# Mutating a minibinder against an archaeal DksA C4-type domain-containing protein

A phenylalanine in a loop near the target's C terminus is the landmark of this binding site. The rest is largely helical, mixing hydrophobic side chains with arginines, lysines and acidic residues. The target is an archaeal DksA C4-type domain-containing protein, possibly a single domain of it, and the 74-residue binder meets it mainly through helices 3 and 4.

Target sequence: MHNCNFNKTSLLVELRRTLWRLETYKKDAKTANHPLCGKLLDELEHDLKKYSKKLEDAVTGLAKEGKYGFCEKC

Starting binder: GLSNFDVDEFLEEVRRRSGGKVTEKYVEEVKNDPEAKEIIREFFSDFKKDGLSDEDIFNIVLNIILLFVKEKKQ

The predicted pose of the binder on its target:
């Protein structure tokens, strides 16, 4: 039970870190005049934002139900 | 709203509440990581918009901070 909640939090963090880094990746694709790479990165960003929100909502739901807590063994 | 949230002050509160699990060195590492600070700020803002209490947000972000620290120690 605690591992699943910790795993959701871990995935959410990884998605947010990737989204943060995509800003630089998109800038680099534009600077290099690689429009197909830029388009792929935009699509990836859109999909990652969607799943980041889904994970955020899952964590929020657990918290509102009183099922989320500090993981001492994680 | 967001301009009033002080990530540095929040990190010190995490250290105080952690019972020794989050050291002063860990807090300084996060304070000097602009990616981590922005992600924490975004989580606080997003969870507040989701309707979570400040205490629920504290517990979630506490776990997020521990994930950042563990990732750097690996």
């Amino acid at each position: 039970m605690h591992n699943c909640n910790f795993n959701k939090t871990s995935l959410l963090v990884e998605l947010r870190r990737t989204l943060w880094r995509l800003e630089t990746y998109k800038k680099d694709a534009k600077t290099a005049n690689h429009p197909l790479c830029g388009k792929l990165l935009d699509e990836l960003e859109h999909d990652l934002k969607k799943y980041s929100k889904k994970l955020e909502d899952a964590v929020t739901g657990l918290a509102k139900e009183g099922k989320y807590g500090f993981c001492e063994k994680c | 709203g967001l301009s009033n949230f002080d990530v540095d002050e929040f990190l010190e509160e995490v250290r105080r509440r952690s019972g020794g699990k989050v050291t002063e060195k860990y807090v300084e590492e996060v304070k000097n990581d602009p990616e981590a600070k922005e992600i924490i700020r975004e989580f606080f803002s997003d969870f507040k918009k989701d309707g979570l209490s400040d205490e629920d947000i504290f517990n979630i972000v506490l776990n997020i901070i521990l994930l950042f620290v563990k990732e750097k120690k690996q």

All complexes are modeled, and all binding outcomes are predicted from them rather than measured. Each mutant is made from and compared with the incumbent, the best design so far, and its mutations carry forward only if it takes over that role.

## 1. K21R

Binder Lys21 sits in a loop against target Phe70. Predicted affinity after K21R is essentially unchanged. Arg21 keeps that contact and also reaches target Glu72, so the two long, basic side chains appear interchangeable here.

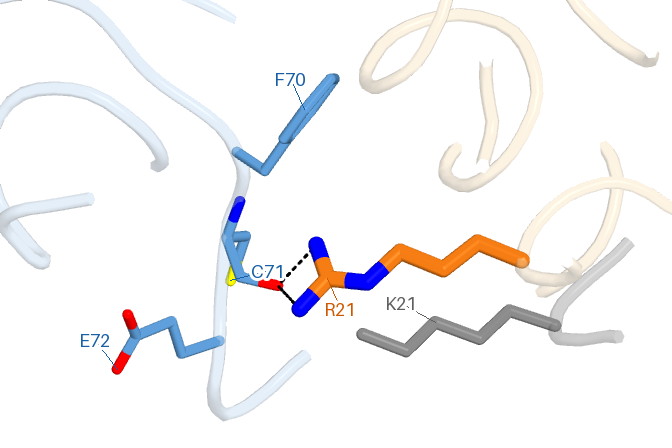
K21R beside target Phe70, Cys71 and Glu72, with the old side chain gray, the new one orange and target residues blue. Each close-up shows one of several predicted models, with close polar atoms joined by dashes; the description keeps to bonds found in a majority of the models.

## 2. D46T+F47L

In binder helix 3, Asp46 forms a salt bridge with target Arg16 near target Glu56, while Phe47 rests on target Glu56 and Val59. The modeled interaction of D46T+F47L loses strength against the incumbent. No reliable pose emerges. Losing the charge pair, the aromatic surface or both may be responsible.

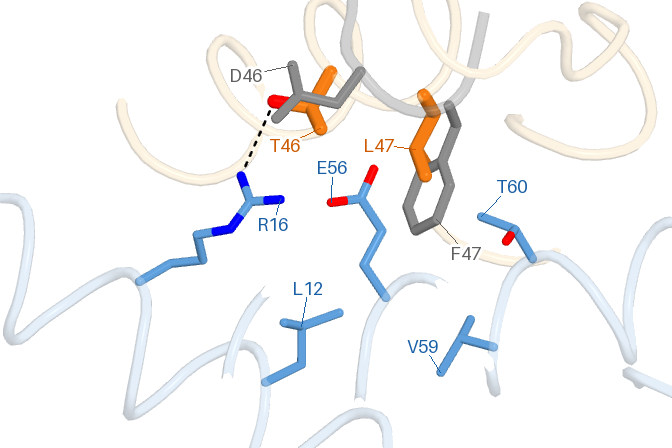
D46T+F47L with target Leu12, Arg16, Glu56, Val59 and Thr60.

## 3. I60W+F68Q

I60W+F68Q alters binder helix 4, where Ile60 contacts target Val59 and Tyr68, and Phe68 contacts target Val13 and Arg17. The predicted grip loosens. The mutant cannot be placed with confidence; tryptophan may be too bulky, or glutamine too polar for the target valine.

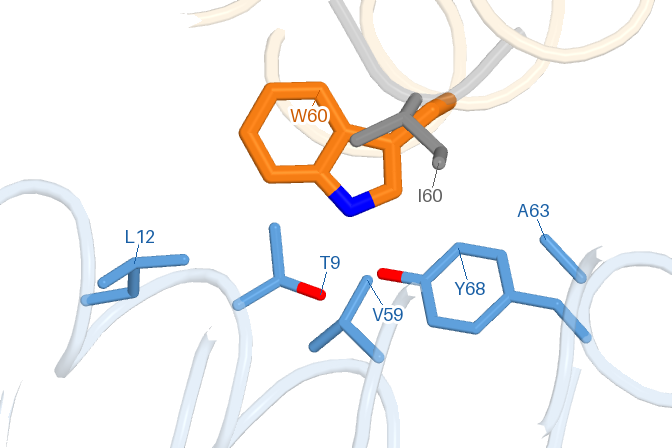
I60W among target Thr9, Leu12, Val59, Ala63 and Tyr68.

## 4. E35Q+F68W

Glu35, in binder helix 3, pairs with target Arg17 and Arg21 and touches Trp20; binder Phe68 lies on target Val13 and Arg17. Computed affinity after E35Q+F68W stays about level. Gln35 retains only Trp20, Trp68 retains only Arg17, and binder Ile39 gains contact with Trp20. The lost salt bridges may matter little, or the new packing may compensate.

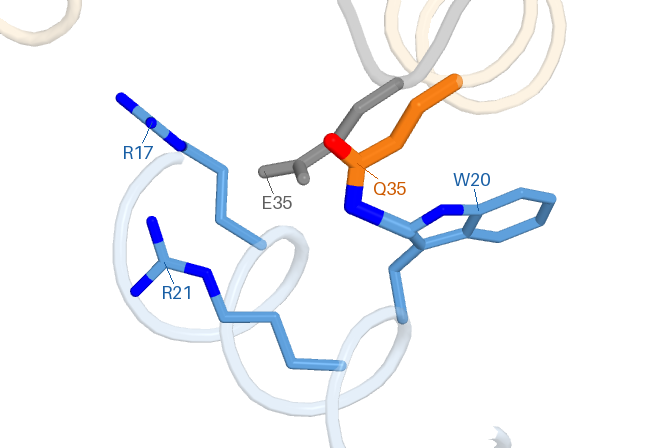
E35Q near target Arg17, Trp20 and Arg21.

## 5. F43D+L52S

Phe43, in binder helix 3, covers target Leu12, Val13 and Arg16, and binder loop residue Leu52 meets target Thr60, Ala63 and Lys64. The interaction of F43D+L52S is predicted to be far weaker than the incumbent's. Its bound arrangement is uncertain. Small polar side chains probably cannot replace the hydrophobic packing, and burying an aspartate is generally costly.

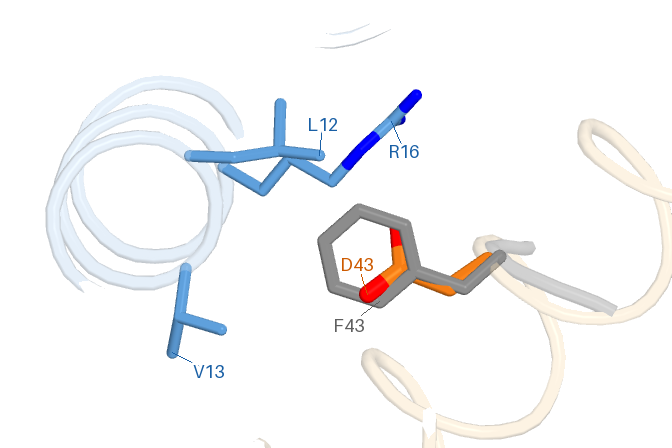
F43D facing target Leu12, Val13 and Arg16.

## 6. D50K

D50K reverses a charge in binder helix 3. Asp50 pairs with target Lys53 and hydrogen-bonds to Thr60, but lies near the target's acidic Glu56 and Asp57. The modeled grip stays much as it was. Lys50 loses that hydrogen bond and pairs with Asp57 instead. With both charges on offer, this patch apparently accepts either sign.

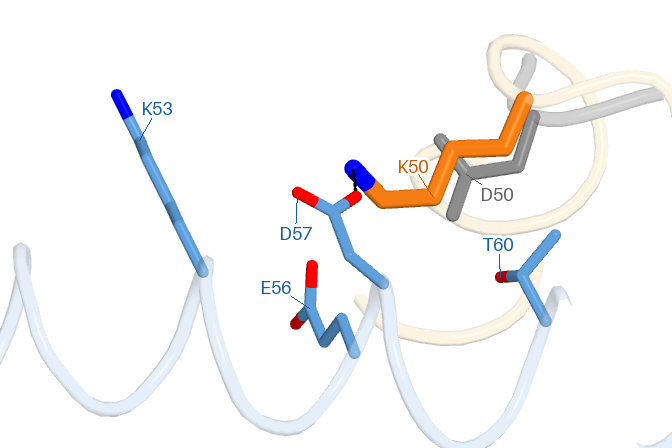
D50K alongside target Lys53, Glu56, Asp57 and Thr60.

## 7. F68L

The ring of binder Phe68 leans on target Val13 and Arg17. Predicted affinity after F68L improves, and the mutant becomes the incumbent. Leu68 holds Val13 while its backbone hydrogen-bonds to Arg17. Binder Glu35 also gains packing against target Arg21, and binder Asn63 against target Phe6. A smaller side chain that remains hydrophobic may let helix 4 settle more favorably.

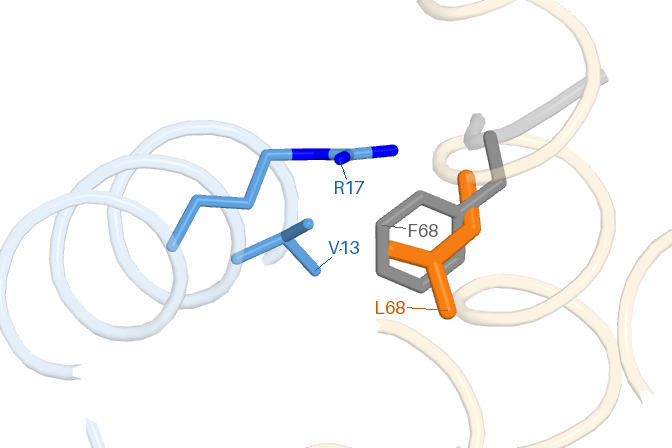
F68L next to target Val13 and Arg17.

## 8. F43L+L67I

Binder Phe43 touches target Leu12, Val13 and Arg16, while Leu67, in binder helix 4, sits among target Phe6, Thr9, Ser10 and Val13. The computed interaction of F43L+L67I gains strength, and both mutations are kept.

Ile67 has the same partners, whereas Leu43 gives up Val13. Target Arg17 trades its hydrogen bond to the binder's Leu68 backbone for a salt bridge with binder Asp33. Better shape matching is plausible, but neither mutation can be credited alone.

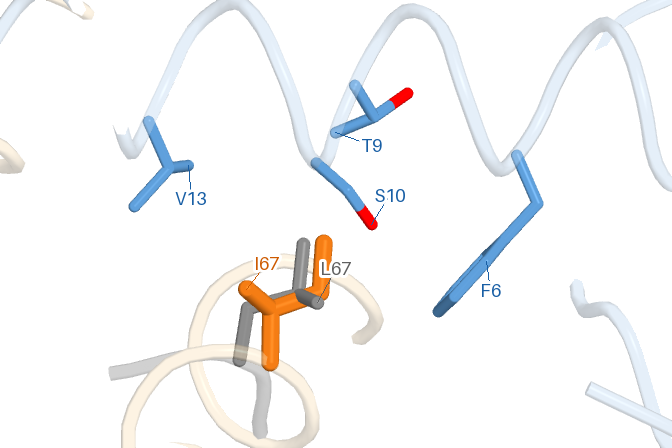
L67I among target Phe6, Thr9, Ser10 and Val13.

## 9. N59V

N59V changes a residue of binder helix 4 that only grazes target Tyr68. The predicted grip tightens, giving a new incumbent. The valine lies against target Tyr68, Gly69 and Phe70. A compact nonpolar group likely suits this aromatic loop better than an amide, which must shed water to pack.

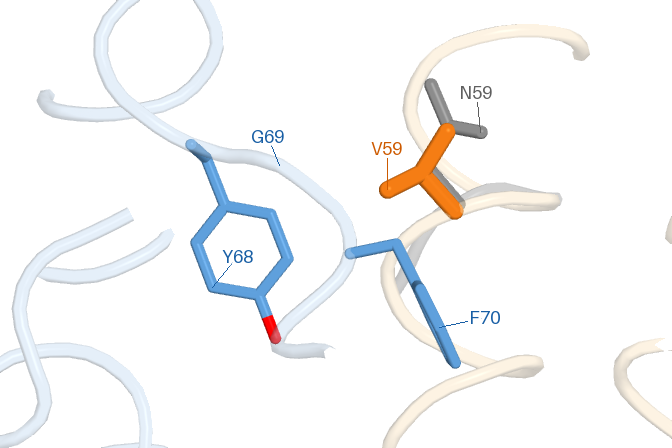
N59V beside target Tyr68, Gly69 and Phe70.

## 10. D33Y+D46N

Binder Asp33, in a loop, pairs with target Arg17, and binder Asp46 with target Arg16. Modeled affinity after D33Y+D46N is reduced. Both salt bridges give way to hydrogen bonds, Tyr33 to Arg17 and Asn46 to target Glu56, and binder Asp50 loses its hydrogen bond to target Thr60. Neutral groups may be poorer partners for this arginine-rich stretch.

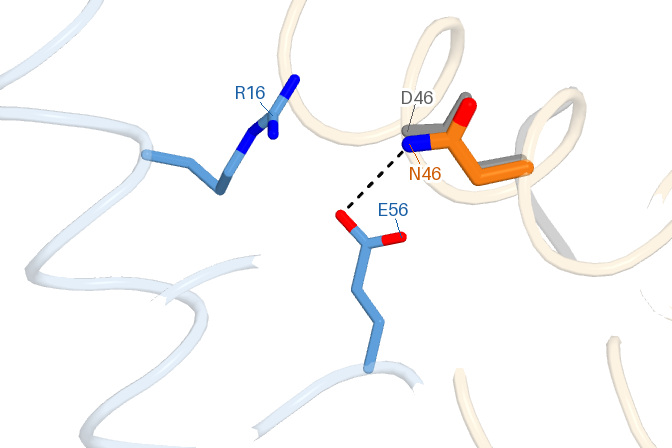
D46N with target Arg16 and Glu56.

## 11. D50R+E71L

Binder Asp50 pairs with target Lys53. Glu71, in binder helix 4, pairs with target Arg17 but lies near the like-charged target Glu14. The predicted interaction of D50R+E71L roughly keeps the incumbent's strength. Arg50 bridges to target Glu56 and Asp57, and Leu71 rests on Glu14. Arg17 loses its salt bridges to binder positions 33 and 71, so gains and losses may cancel.

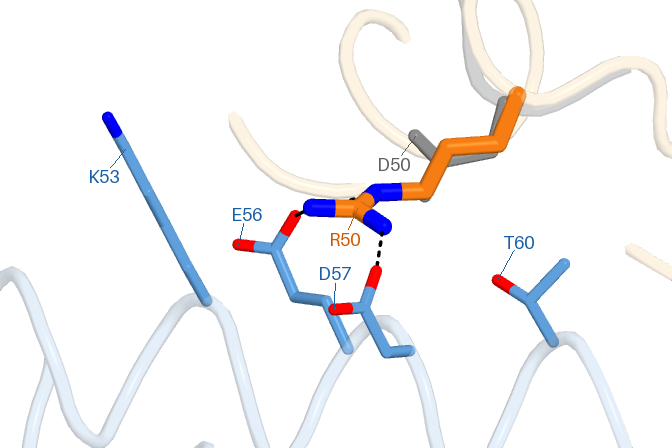
D50R near target Lys53, Glu56, Asp57 and Thr60.

## 12. K21W+E35M

K21W+E35M removes two binder charges: Lys21 touches target Phe70 and pairs with Glu72, while Glu35 pairs with target Arg17 and Arg21. The computed grip is about the same. Trp21 packs against target Phe70 and Glu72, and Met35 against target Arg17, Trp20 and Arg21. Nonpolar contact seems able to stand in for these salt bridges.

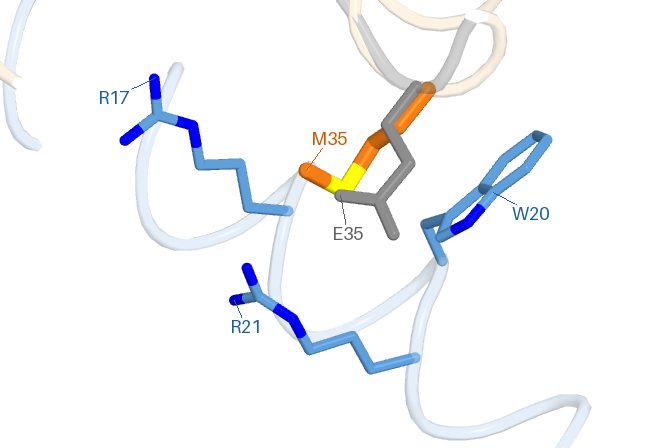
E35M facing target Arg17, Trp20 and Arg21.

## 13. L62Q+E71L

In binder helix 4, Leu62 contacts target Phe70, and Glu71 pairs with target Arg17 near target Glu14. Predicted affinity after L62Q+E71L improves, and both mutations join the incumbent.

Gln62 still meets Phe70, Leu71 lies on Glu14, and binder Phe47 gains target Thr60, although Arg17 again loses its bridges to binder positions 33 and 71. Relief of repulsion from Glu14 may help. However, E71L brings no net gain alongside D50R, so Gln62 or the combination may matter.

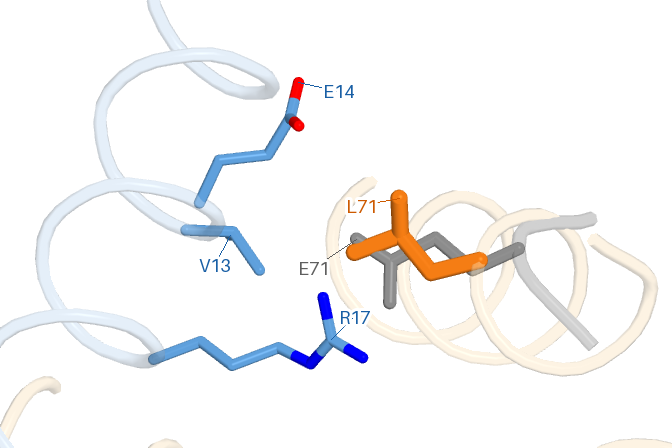
E71L beside target Val13, Glu14 and Arg17.

## 14. D56Q

Asp56, in binder helix 4, touches target Ala63. The modeled interaction of D56Q is about as strong as the incumbent's. Gln56 keeps the contact and adds a hydrogen bond to the Ala63 backbone, which may merely replace one made with water.

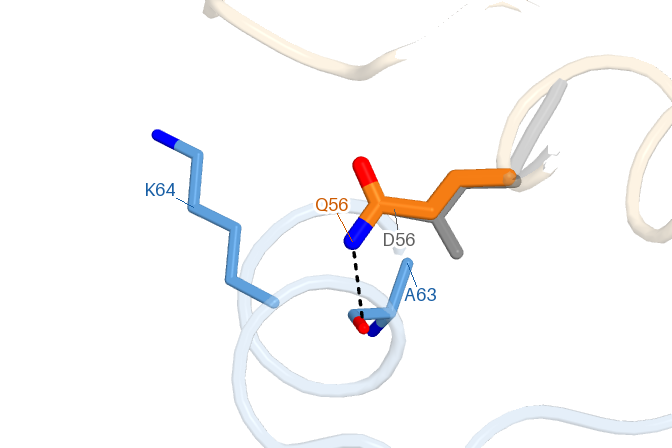
D56Q next to target Ala63 and Lys64.

## 15. D50R+D56Q

D50R+D56Q replaces binder Asp50, the partner of target Lys53, and binder Asp56, the neighbor of target Ala63. The predicted grip is largely unaltered. Arg50 pairs with target Glu56 and Asp57, Gln56 bonds to the Ala63 backbone, and binder Phe47 loses target Thr60. Exchanging polar contacts here again seems to bring little benefit.

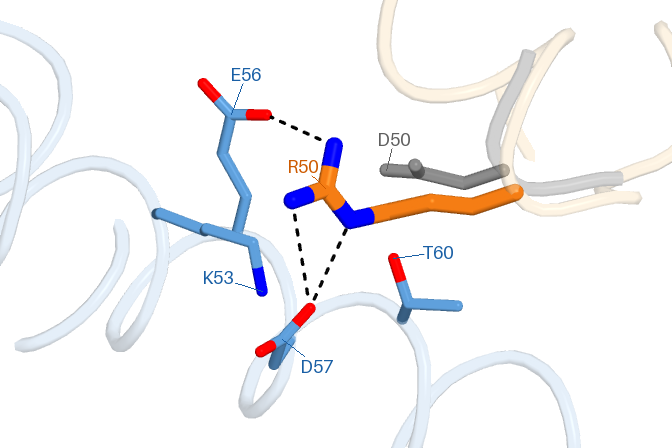
D50R with target Lys53, Glu56, Asp57 and Thr60.

## 16. D46Q+V59T

Binder Asp46 bridges to target Arg16, and binder Val59 rests on target Tyr68 and Gly69. Computed affinity after D46Q+V59T falls. Gln46 loses the bridge and contacts target Glu56, while Thr59 keeps the valine's partners but brings a hydroxyl to them. The decline echoes the earlier Asp46 replacements and may reflect the lost charge pair, though the more polar threonine could also contribute.

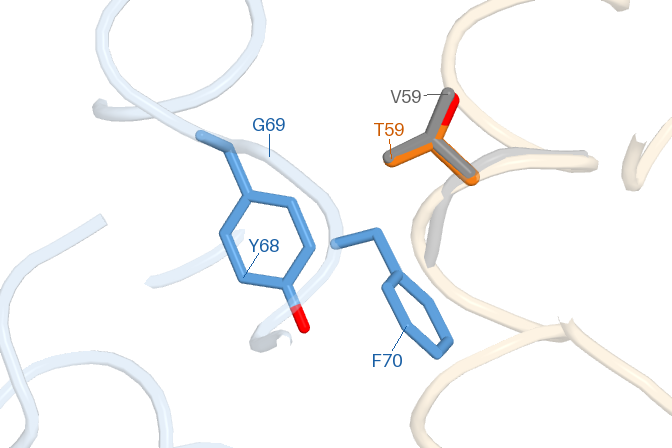
V59T alongside target Tyr68, Gly69 and Phe70.

## 17. K21E+I60N

Binder Lys21 touches target Phe70 and pairs with Glu72; binder Ile60 lies against target Val59 and Tyr68. The predicted interaction of K21E+I60N loses a great deal of strength. Modeling yields no dependable pose. Because position 21 tolerates arginine and tryptophan, lost hydrophobic packing at position 60 is a likely cause, but Glu21 could also repel target Glu72.

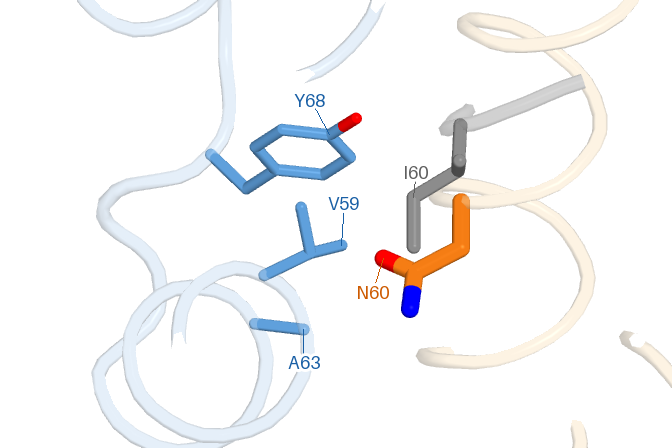
I60N among target Val59, Ala63 and Tyr68.

## 18. L52H

L52H changes the binder loop residue that nestles against target Thr60, Ala63 and Lys64. The modeled grip loosens sharply. His52 contacts and hydrogen-bonds to Thr60 but leaves Ala63 and Lys64. Binder Asp50 also loses its packing and its backbone hydrogen bond to Lys64. Leucine probably seats this loop in a way that a flat, polar ring cannot.

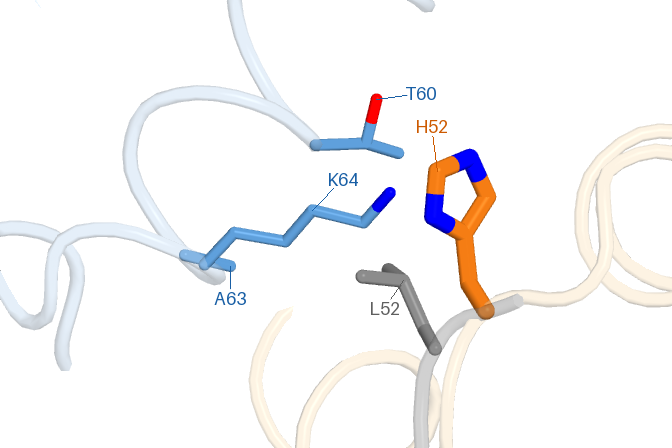
L52H facing target Thr60, Ala63 and Lys64.

## The final design and what the target favors

The best design is mutant 13, which carries F43L+N59V+L62Q+L67I+F68L+E71L. It is predicted to bind far better than the starting design, and its interface is modeled with confidence.

Final binder: GLSNFDVDEFLEEVRRRSGGKVTEKYVEEVKNDPEAKEIIRELFSDFKKDGLSDEDIFVIVQNIILILVKLKKQ

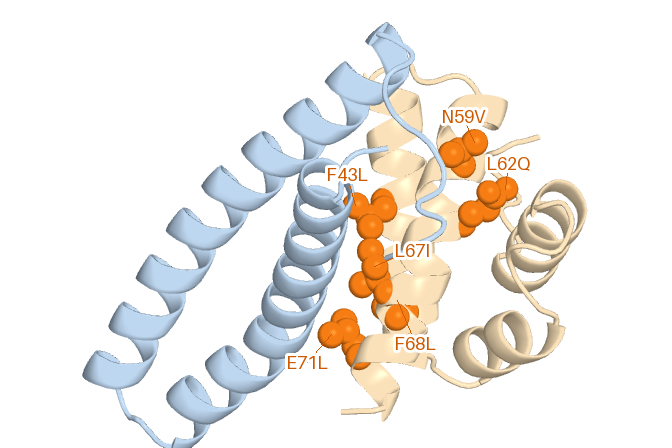
The final complex, with the target pale blue, the binder pale orange and side chains that differ from the start as orange spheres.

The predictions favor modestly sized aliphatic side chains along the interface. The clearest evidence comes from single mutations, which support binder Leu52 against target Thr60, Ala63 and Lys64, binder Val59 against the target's Tyr68 loop, and binder Leu68 against target Val13. Paired mutations give less direct support to binder Leu43 and Ile67 on the target's N-terminal helical surface, and to retaining binder Phe47 and Ile60 around target Val59. Binder Asn63, which hydrogen-bonds to the target loop and touches Phe70, is untested.

Among charged binder residues, Asp46 opposite target Arg16 looks most worth keeping: every mutant lacking it has weaker predicted binding, although each carries a second mutation. Binder Gln62 on target Phe70 and binder Leu71 on target Glu14 are favored as a pair. Binder positions 35, 50 and 56 tolerate the replacements tried, and position 21 accepts a basic or aromatic side chain.

The predictions argue against histidine at binder position 52 and, less directly, against small polar residues at 43, 52 and 60 or tryptophan at 60. They also suggest that an added hydrogen bond or salt bridge is not enough in itself, particularly when it comes at the cost of well-fitted hydrophobic packing.